# Antibody variants against a DUF1330 domain-containing protein

The target is a DUF1330 domain-containing protein from Alphaproteobacteria.

Target sequence: MAAYWIVRVNVLDADKLQAYAPLAAATVEAYGGEYLARGGASETTEGIDYARNVIVRWPDMKTAQKAYHSADYKHARQVLGDGADRLFVIVDGLPA

Starting Fv, numbered sequentially along each chain: VH: EVQLVQSGAEVKKPGSSVKVSCKASGYTFRQSNLSWVRQAPGQGLEWMGEIQIRDGFTYYAQKFQGRVTITADESTSTAYMELSSLRSEDTAVYYCARLPFGLSSEDGYWGQGTLVTVSS VL: NFMLTQPHSVSESPGKTVTISCTRSSGSKSKLNVQWYQQRPGSAPTTVIYRNDQRPSGVPDRFSGSIDSSSNSASLTISGLKTEDEADYYCQSADIAFYVGVFGGGTKLTVL

In silico complex, binder last:
Amino acid sequence: MAAYWIVRVNVLDADKLQAYAPLAAATVEAYGGEYLARGGASETTEGIDYARNVIVRWPDMKTAQKAYHSADYKHARQVLGDGADRLFVIVDGLPA
Amino acid sequence: EVQLVQSGAEVKKPGSSVKVSCKASGYTFRQSNLSWVRQAPGQGLEWMGEIQIRDGFTYYAQKFQGRVTITADESTSTAYMELSSLRSEDTAVYYCARLPFGLSSEDGYWGQGTLVTVSS
Amino acid sequence: NFMLTQPHSVSESPGKTVTISCTRSSGSKSKLNVQWYQQRPGSAPTTVIYRNDQRPSGVPDRFSGSIDSSSNSASLTISGLKTEDEADYYCQSADIAFYVGVFGGGTKLTVL
């Protein structure tokens, strides 16, 4: 069943995020992910505000984990460095 | 009730810069993003870039990377687009717009447009 | 990155129905999410359809949108054509992976 990257982001260094963003997108595409949300309009109704929110859907948990731990994504994370404060979780979805 | 009101027409010389403003009203400015779109005479709509108001992060079309700067001022609910190194090909009407890039059902509002004419 | 292709022009008589196509180039895996804008001469665009088939408040129900995932395309259908519908129509979508807005080339609708 589908799995998801759910990422909540506050930008600390815009240049690092700018360099990171296309590398992340390339990884998502290469491993068969689909962005469902990427920095669109949002409202924080409860809890700590994260201005940028990202959701990626994957075919399954194994693929979601493989993409995260890939050399391509490790490189993207190195480029991001300390440029963002993120809560990053990989979650299994319910059956369709 | 949503309104996007842009600054007036401008005439510019090649090599100069232009900065167009877009004042928003009728909604909570930081809860939506703003795009800039241009239309040369007799041509179609061309997306230039977008700013996420909440964090100031910008995306630019590759064609304009390095020449366009999009900014926003939350205290005045105003976004800006600055295009540098102007050429005659940059003569166009420039629009700000709330474009639905994702899931928002309340987007699709356009400013009235700003004509920028680049002539020597 | 993908492109959106529209016919350059279409024409039809008042009271009839016209359909304007919008075909997305191959290579995108994302679900279609297509908006349609109407632009009358000298005016800013206005939204007639968003999220494939939704009408904003104030848009007549003779405007409808649809998608066809198998042909990777969207359609704007205008029934009961009126002379006031004569305008340019643009489809629009986004490449979410690279965060790029994409417009079709536009279709001139003539009502004869």

None of these antibodies has been made or assayed; all structures and binding effects are predictions.

## Round 1: VH R54V

Compared with the starting design, the binder carrying VH R54V shows a gain in predicted affinity. In CDR-H2, Arg54 hydrogen-bonds to target Ser42 and Thr44, forms a salt bridge with Asp49 and rests against Ala51. Valine keeps only the Ala51 contact. Nearby, VH Gln52 gains a hydrogen bond to the backbone of target Arg38, while VH Asn33 loses one to that of Gly39. The smaller side chain may let the loop settle better, though the contacts alone do not explain the gain. This variant becomes the current lead.

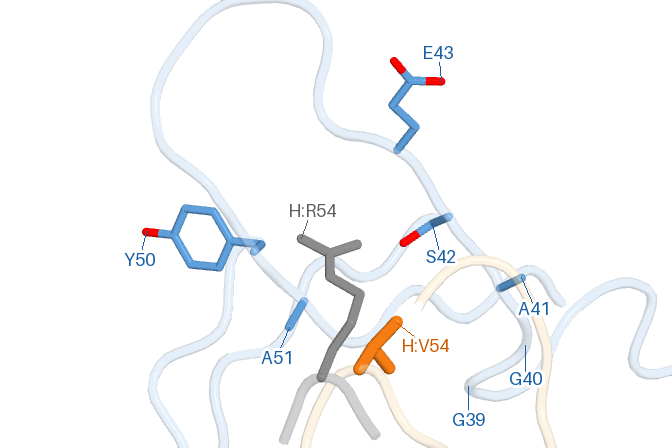
VH R54V near target Ser42 and Ala51, with the old side chain gray, the new one orange and target residues blue. In every panel, a dashed line is a polar contact in that particular model; the text follows the consensus of the predictions, so the two can differ.

## Round 2: VH Y59W/VL Y99T

Grafting VH Y59W/VL Y99T onto the current lead greatly loosens its predicted grip. VH Tyr59 hydrogen-bonds to target Arg52, whereas VL Tyr99 only grazes Arg38. The variant cannot be placed reliably on the target, so its contacts are unknown, and neither mutation can be blamed alone.

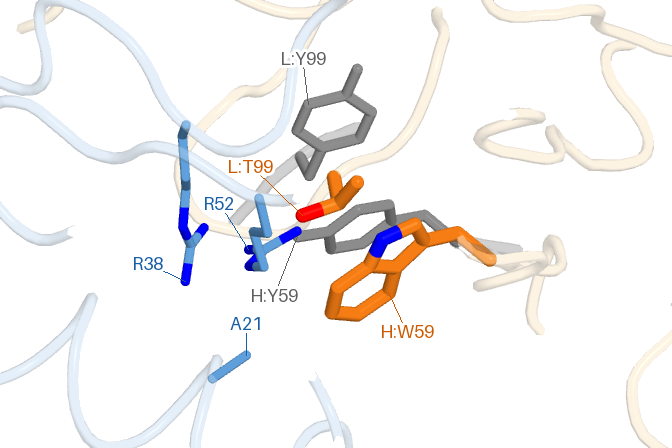
VH Y59W/VL Y99T with target Ala21, Arg38 and Arg52.

## Round 3: VH F57H

Set against the current lead, the VH F57H variant is far inferior in modelled binding. VH Phe57 lies against target Leu17, Gln18 and Arg52, and with histidine no dependable binding mode emerges. A smaller, more polar ring probably suits this patch of side-chain carbons poorly.

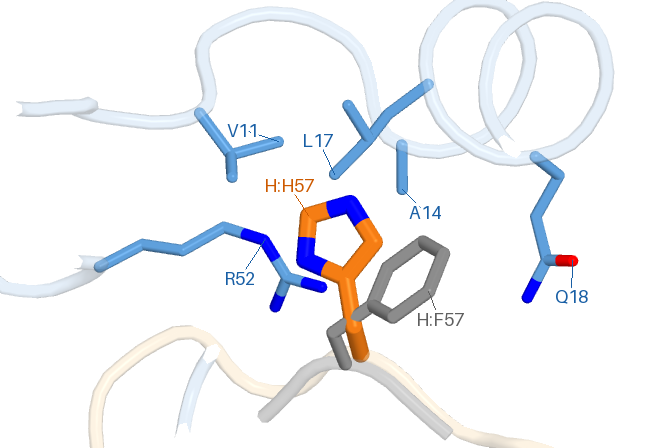
VH F57H laid onto the earlier design's pose, beside target Leu17, Gln18 and Arg52.

## Round 4: VH R30K/L103E

The VH R30K/L103E mutant is predicted to be affinity-enhancing. In CDR-H1, Arg30 skims target Ala41 and Ala51, and lysine skims only Ala41. In CDR-H3, Leu103 leans on target Leu36, while glutamate finds no lasting partner.

Elsewhere, VL Tyr99 settles against target Arg38, VL Ala97 and Phe98 lose their packing on target Tyr35 and Ala25, and VL Lys31 no longer sits close to target Arg57. Relief of that charge repulsion may help, but the mutations' shares cannot be separated. Both are carried forward.

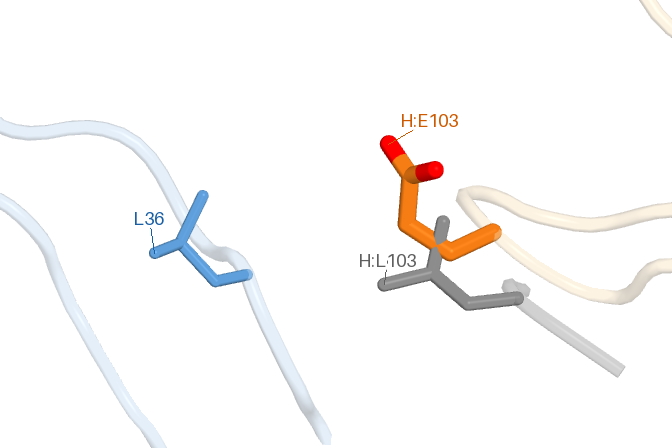
VH L103E beside target Leu36.

## Round 5: VH D55Y

Binding-wise, the VH D55Y variant is predicted to be severely impaired. Both side chains touch target Val11 and Arg52, but only aspartate forms a salt bridge with the arginine. The pose shifts, and VH Gln52 loses its hold on target Arg38, Gly39 and Arg52. Lost charge and added bulk are both plausible causes, and VH Asp55 stays.

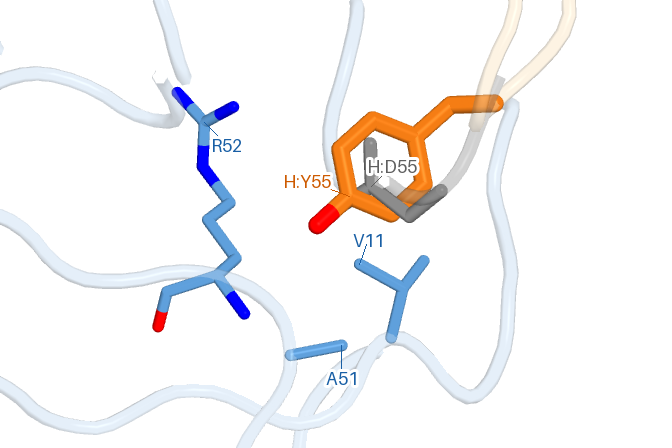
VH D55Y with target Val11, Ala51 and Arg52.

## Round 6: VH F57Q/Y59Q

With VH F57Q/Y59Q, the antibody is expected to be a far poorer binder than the current lead. In the lead, VH Phe57 covers target Leu17, Gln18, Ala21 and Arg52, and VH Tyr59 now hydrogen-bonds to Arg38. The double mutant has no trustworthy pose, perhaps because flexible amides cannot replace broad, rigid rings.

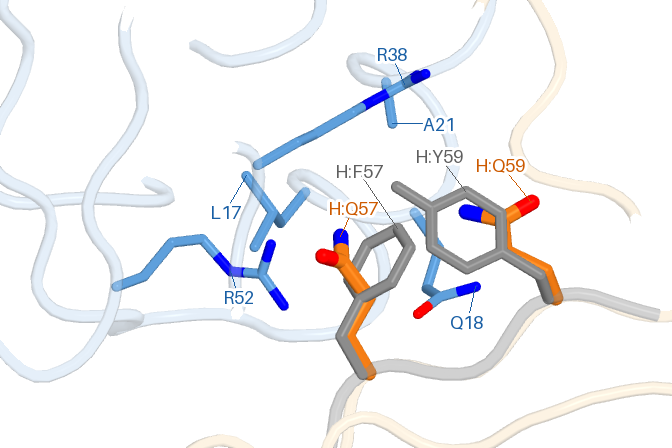
VH F57Q/Y59Q laid onto the earlier design's pose, near target Leu17, Gln18, Arg38 and Arg52.

## Round 7: VH T58D/VL Y99Q

Compared with the current lead, the binder carrying VH T58D/VL Y99Q shows a large loss of predicted affinity. The VH Thr58 backbone hydrogen-bonds to target Gln18, and VL Tyr99 rests on target Arg38. The variant's placement is too uncertain to tell what becomes of either contact.

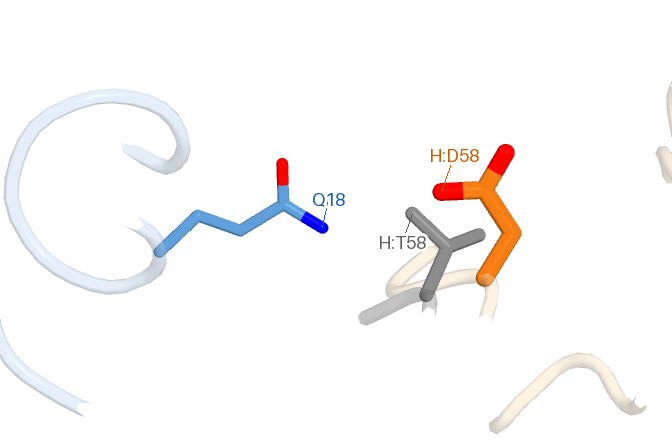
VH T58D beside target Gln18.

## Round 8: VL A97T/F98W

Grafting VL A97T/F98W onto the current lead improves its modelled grip. In CDR-L3, Thr97 keeps alanine's backbone hydrogen bond to target Arg38 and adds packing on Ala25. Where VL Phe98 merely brushes Arg38, tryptophan lies along the target helix over Pro22, Ala25, Ala26 and Glu29, hydrogen-bonding to the glutamate. VL Tyr99 gives up its packing on target Arg38.

The helix's small alanines plausibly leave room for a broad indole, although threonine may contribute too. Both mutations join the lead.

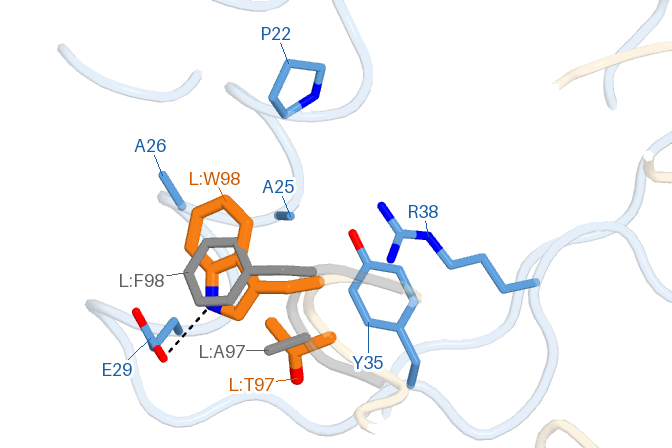
VL A97T/F98W with target Pro22, Ala25, Ala26, Glu29 and Arg38.

## Round 9: VH F57Y/VL W98M

Set against the current lead, VH F57Y/VL W98M is far inferior in computed binding. Tyrosine retains phenylalanine's partners, but methionine makes none of tryptophan's helix contacts, and VL Thr97 trades target Ala25 for Tyr35. Uncovering the helix looks costly, though the added hydroxyl could also hurt.

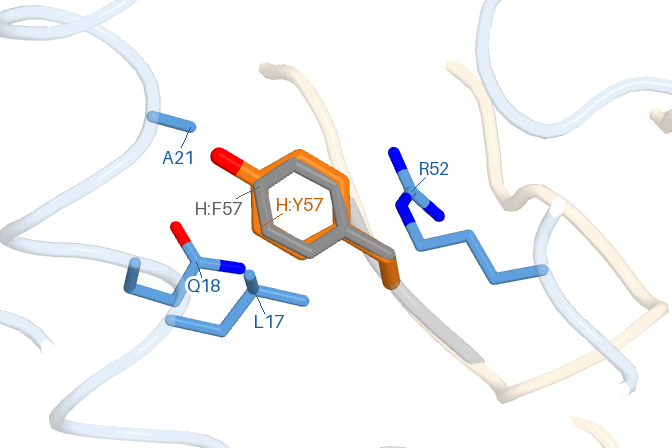
VH F57Y among target Leu17, Gln18, Ala21 and Arg52.

## Round 10: VH Y59L

The VH Y59L mutant is predicted to be strongly affinity-reducing. Tyrosine's hydrogen bond to target Arg38 disappears, and leucine makes no stable contact. Extra packing by VL Ile96 and Thr97 around target Tyr35 does not compensate. The position seems to need tyrosine's reach and polar tip.

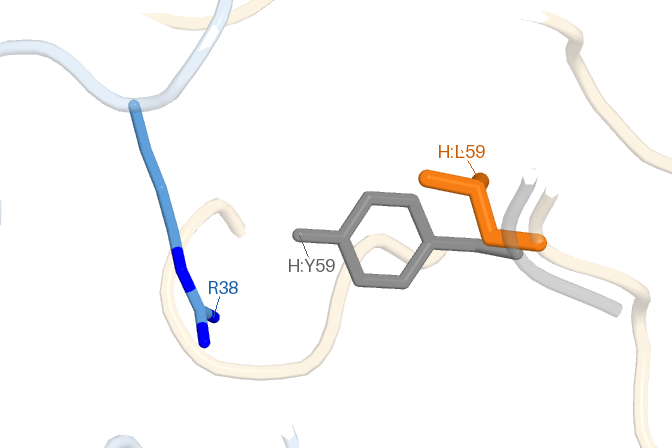
VH Y59L beside target Arg38.

## Round 11: VH V54L/VL I96Y

In modelled binding, the VH V54L/VL I96Y variant is badly impaired. VH Leu54 still touches target Ala51, and VL Tyr96 preserves the backbone hydrogen bond to target Arg38. VH Tyr59, however, switches its bond from target Arg38 to Arg52. Both replacements add bulk, but these modest contact changes do not explain so large a loss.

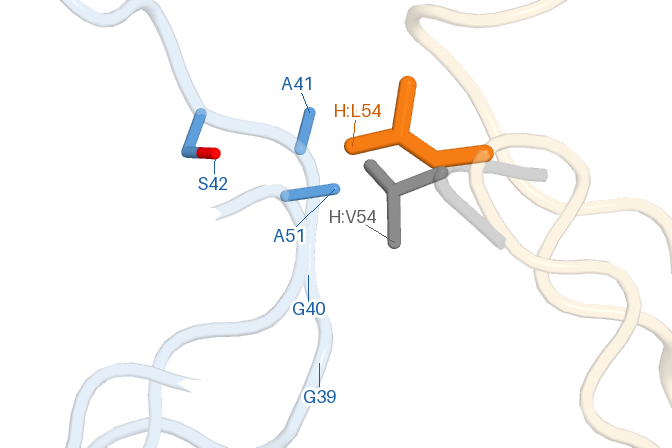
VH V54L near target Gly39, Ser42 and Ala51.

## Round 12: VH V54K/T58P

VH V54K/T58P is expected to give a much poorer binder than the current lead. Lysine keeps target Ala51 and adds hydrogen bonds to Ser42 and a salt bridge with Asp49. Proline, lacking threonine's backbone NH and hydroxyl, loses the bonds to target Gln18. VH Asp55, Phe57 and Tyr59 also let go of target Val11, Arg52 and Arg38, respectively, suggesting that one or both mutations disturb the loop.

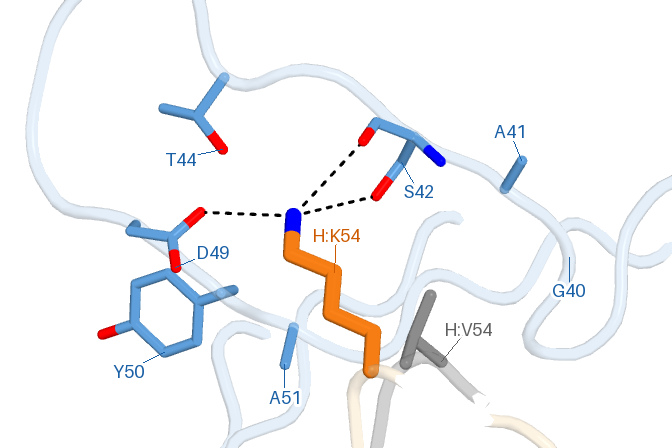
VH V54K with target Ser42, Asp49 and Ala51.

## Round 13: VH N33T/F57Y

Relative to the current lead, the binder carrying VH N33T/F57Y shows a steep loss of predicted affinity. VH position 33 stays at the fringe, near target Gly40. VH Tyr57 holds target Leu17 and Gln18 but loses Ala21 and Arg52, and VH Tyr59 releases target Arg38. The new hydroxyl is a reasonable suspect, though its effect is not isolated.

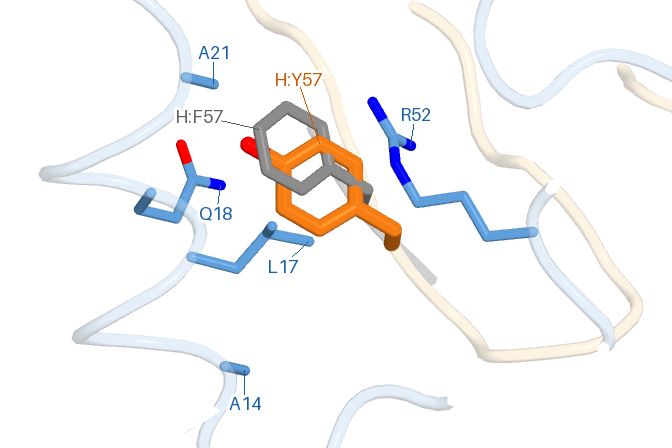
VH F57Y with target Ala14, Leu17, Gln18, Ala21 and Arg52.

## Round 14: VH T58H

Grafting VH T58H onto the current lead leaves its predicted grip about the same. The backbone hydrogen bond to target Gln18 survives, while packing replaces the side-chain bond, so threonine's hydroxyl appears dispensable. The lead keeps threonine.

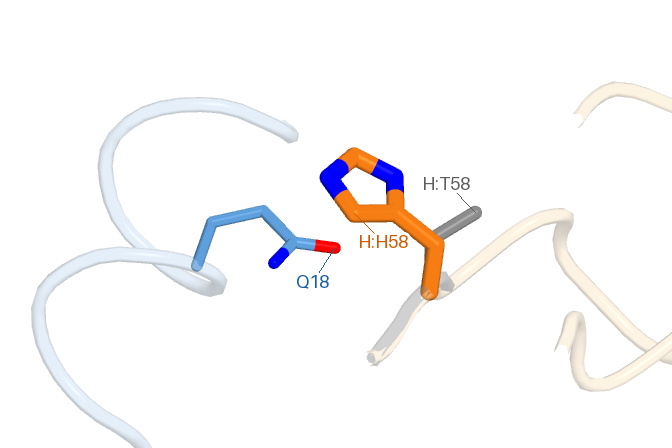
VH T58H beside target Gln18.

## Round 15: VH F57L/VL W98V

Set against the current lead, VH F57L/VL W98V is far inferior in predicted binding. Leucine reaches target Leu17 and Gln18 but no longer Ala21 or Arg52, and valine leaves the helix patch around Ala25 unattended. The bond from VH Tyr59 to target Arg38 also goes. Both side chains are probably too small to stand in for the rings.

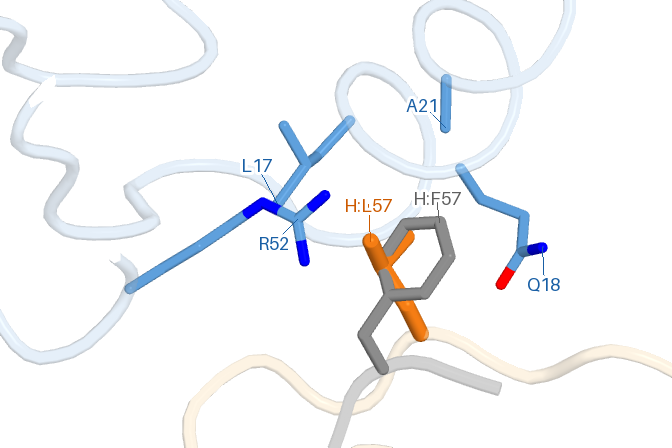
VH F57L with target Leu17, Gln18, Ala21 and Arg52.

## What the target wants from a binder

The best design comes from round 8, carries VH R30K/R54V/L103E and VL A97T/F98W, and is predicted to bind far better than the start.

Final sequence: VH: EVQLVQSGAEVKKPGSSVKVSCKASGYTFKQSNLSWVRQAPGQGLEWMGEIQIVDGFTYYAQKFQGRVTITADESTSTAYMELSSLRSEDTAVYYCARLPFGESSEDGYWGQGTLVTVSS VL: NFMLTQPHSVSESPGKTVTISCTRSSGSKSKLNVQWYQQRPGSAPTTVIYRNDQRPSGVPDRFSGSIDSSSNSASLTISGLKTEDEADYYCQSADITWYVGVFGGGTKLTVL

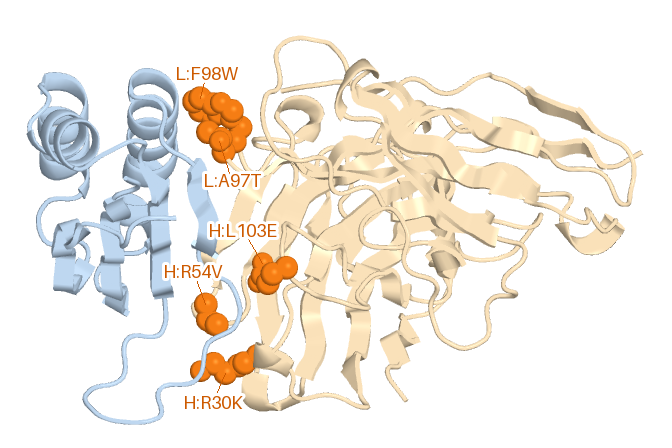
The final complex, target pale blue and binder pale orange, with side chains that differ from the start as orange spheres.

The predictions favor an interface carried by CDR-H2 and CDR-L3. In VH, that means Gln52 bonding to target Arg52 and the Arg38 backbone, a compact Val54 against Ala51, and an acidic Asp55 paired with Arg52. VH Phe57 supplies a nonpolar ring over target Leu17 and Ala21, VH position 58 a backbone bond to Gln18, and VH Tyr59 a hydrogen bond to Arg38. In VL, the backbones of Ile96 and Thr97 engage target Arg38, while the large ring of VL Trp98 covers the target helix from Pro22 to Glu29.

The models disfavor a polar residue at VH 57, tyrosine at VH 55 and leucine at VH 59. On the evidence of paired mutations only, they also disfavor proline at VH 58 and smaller side chains at VL 98. Long basic residues at VH 54 look attractive for their salt bridge, yet the designs carrying them are predicted to bind less well than their valine counterparts.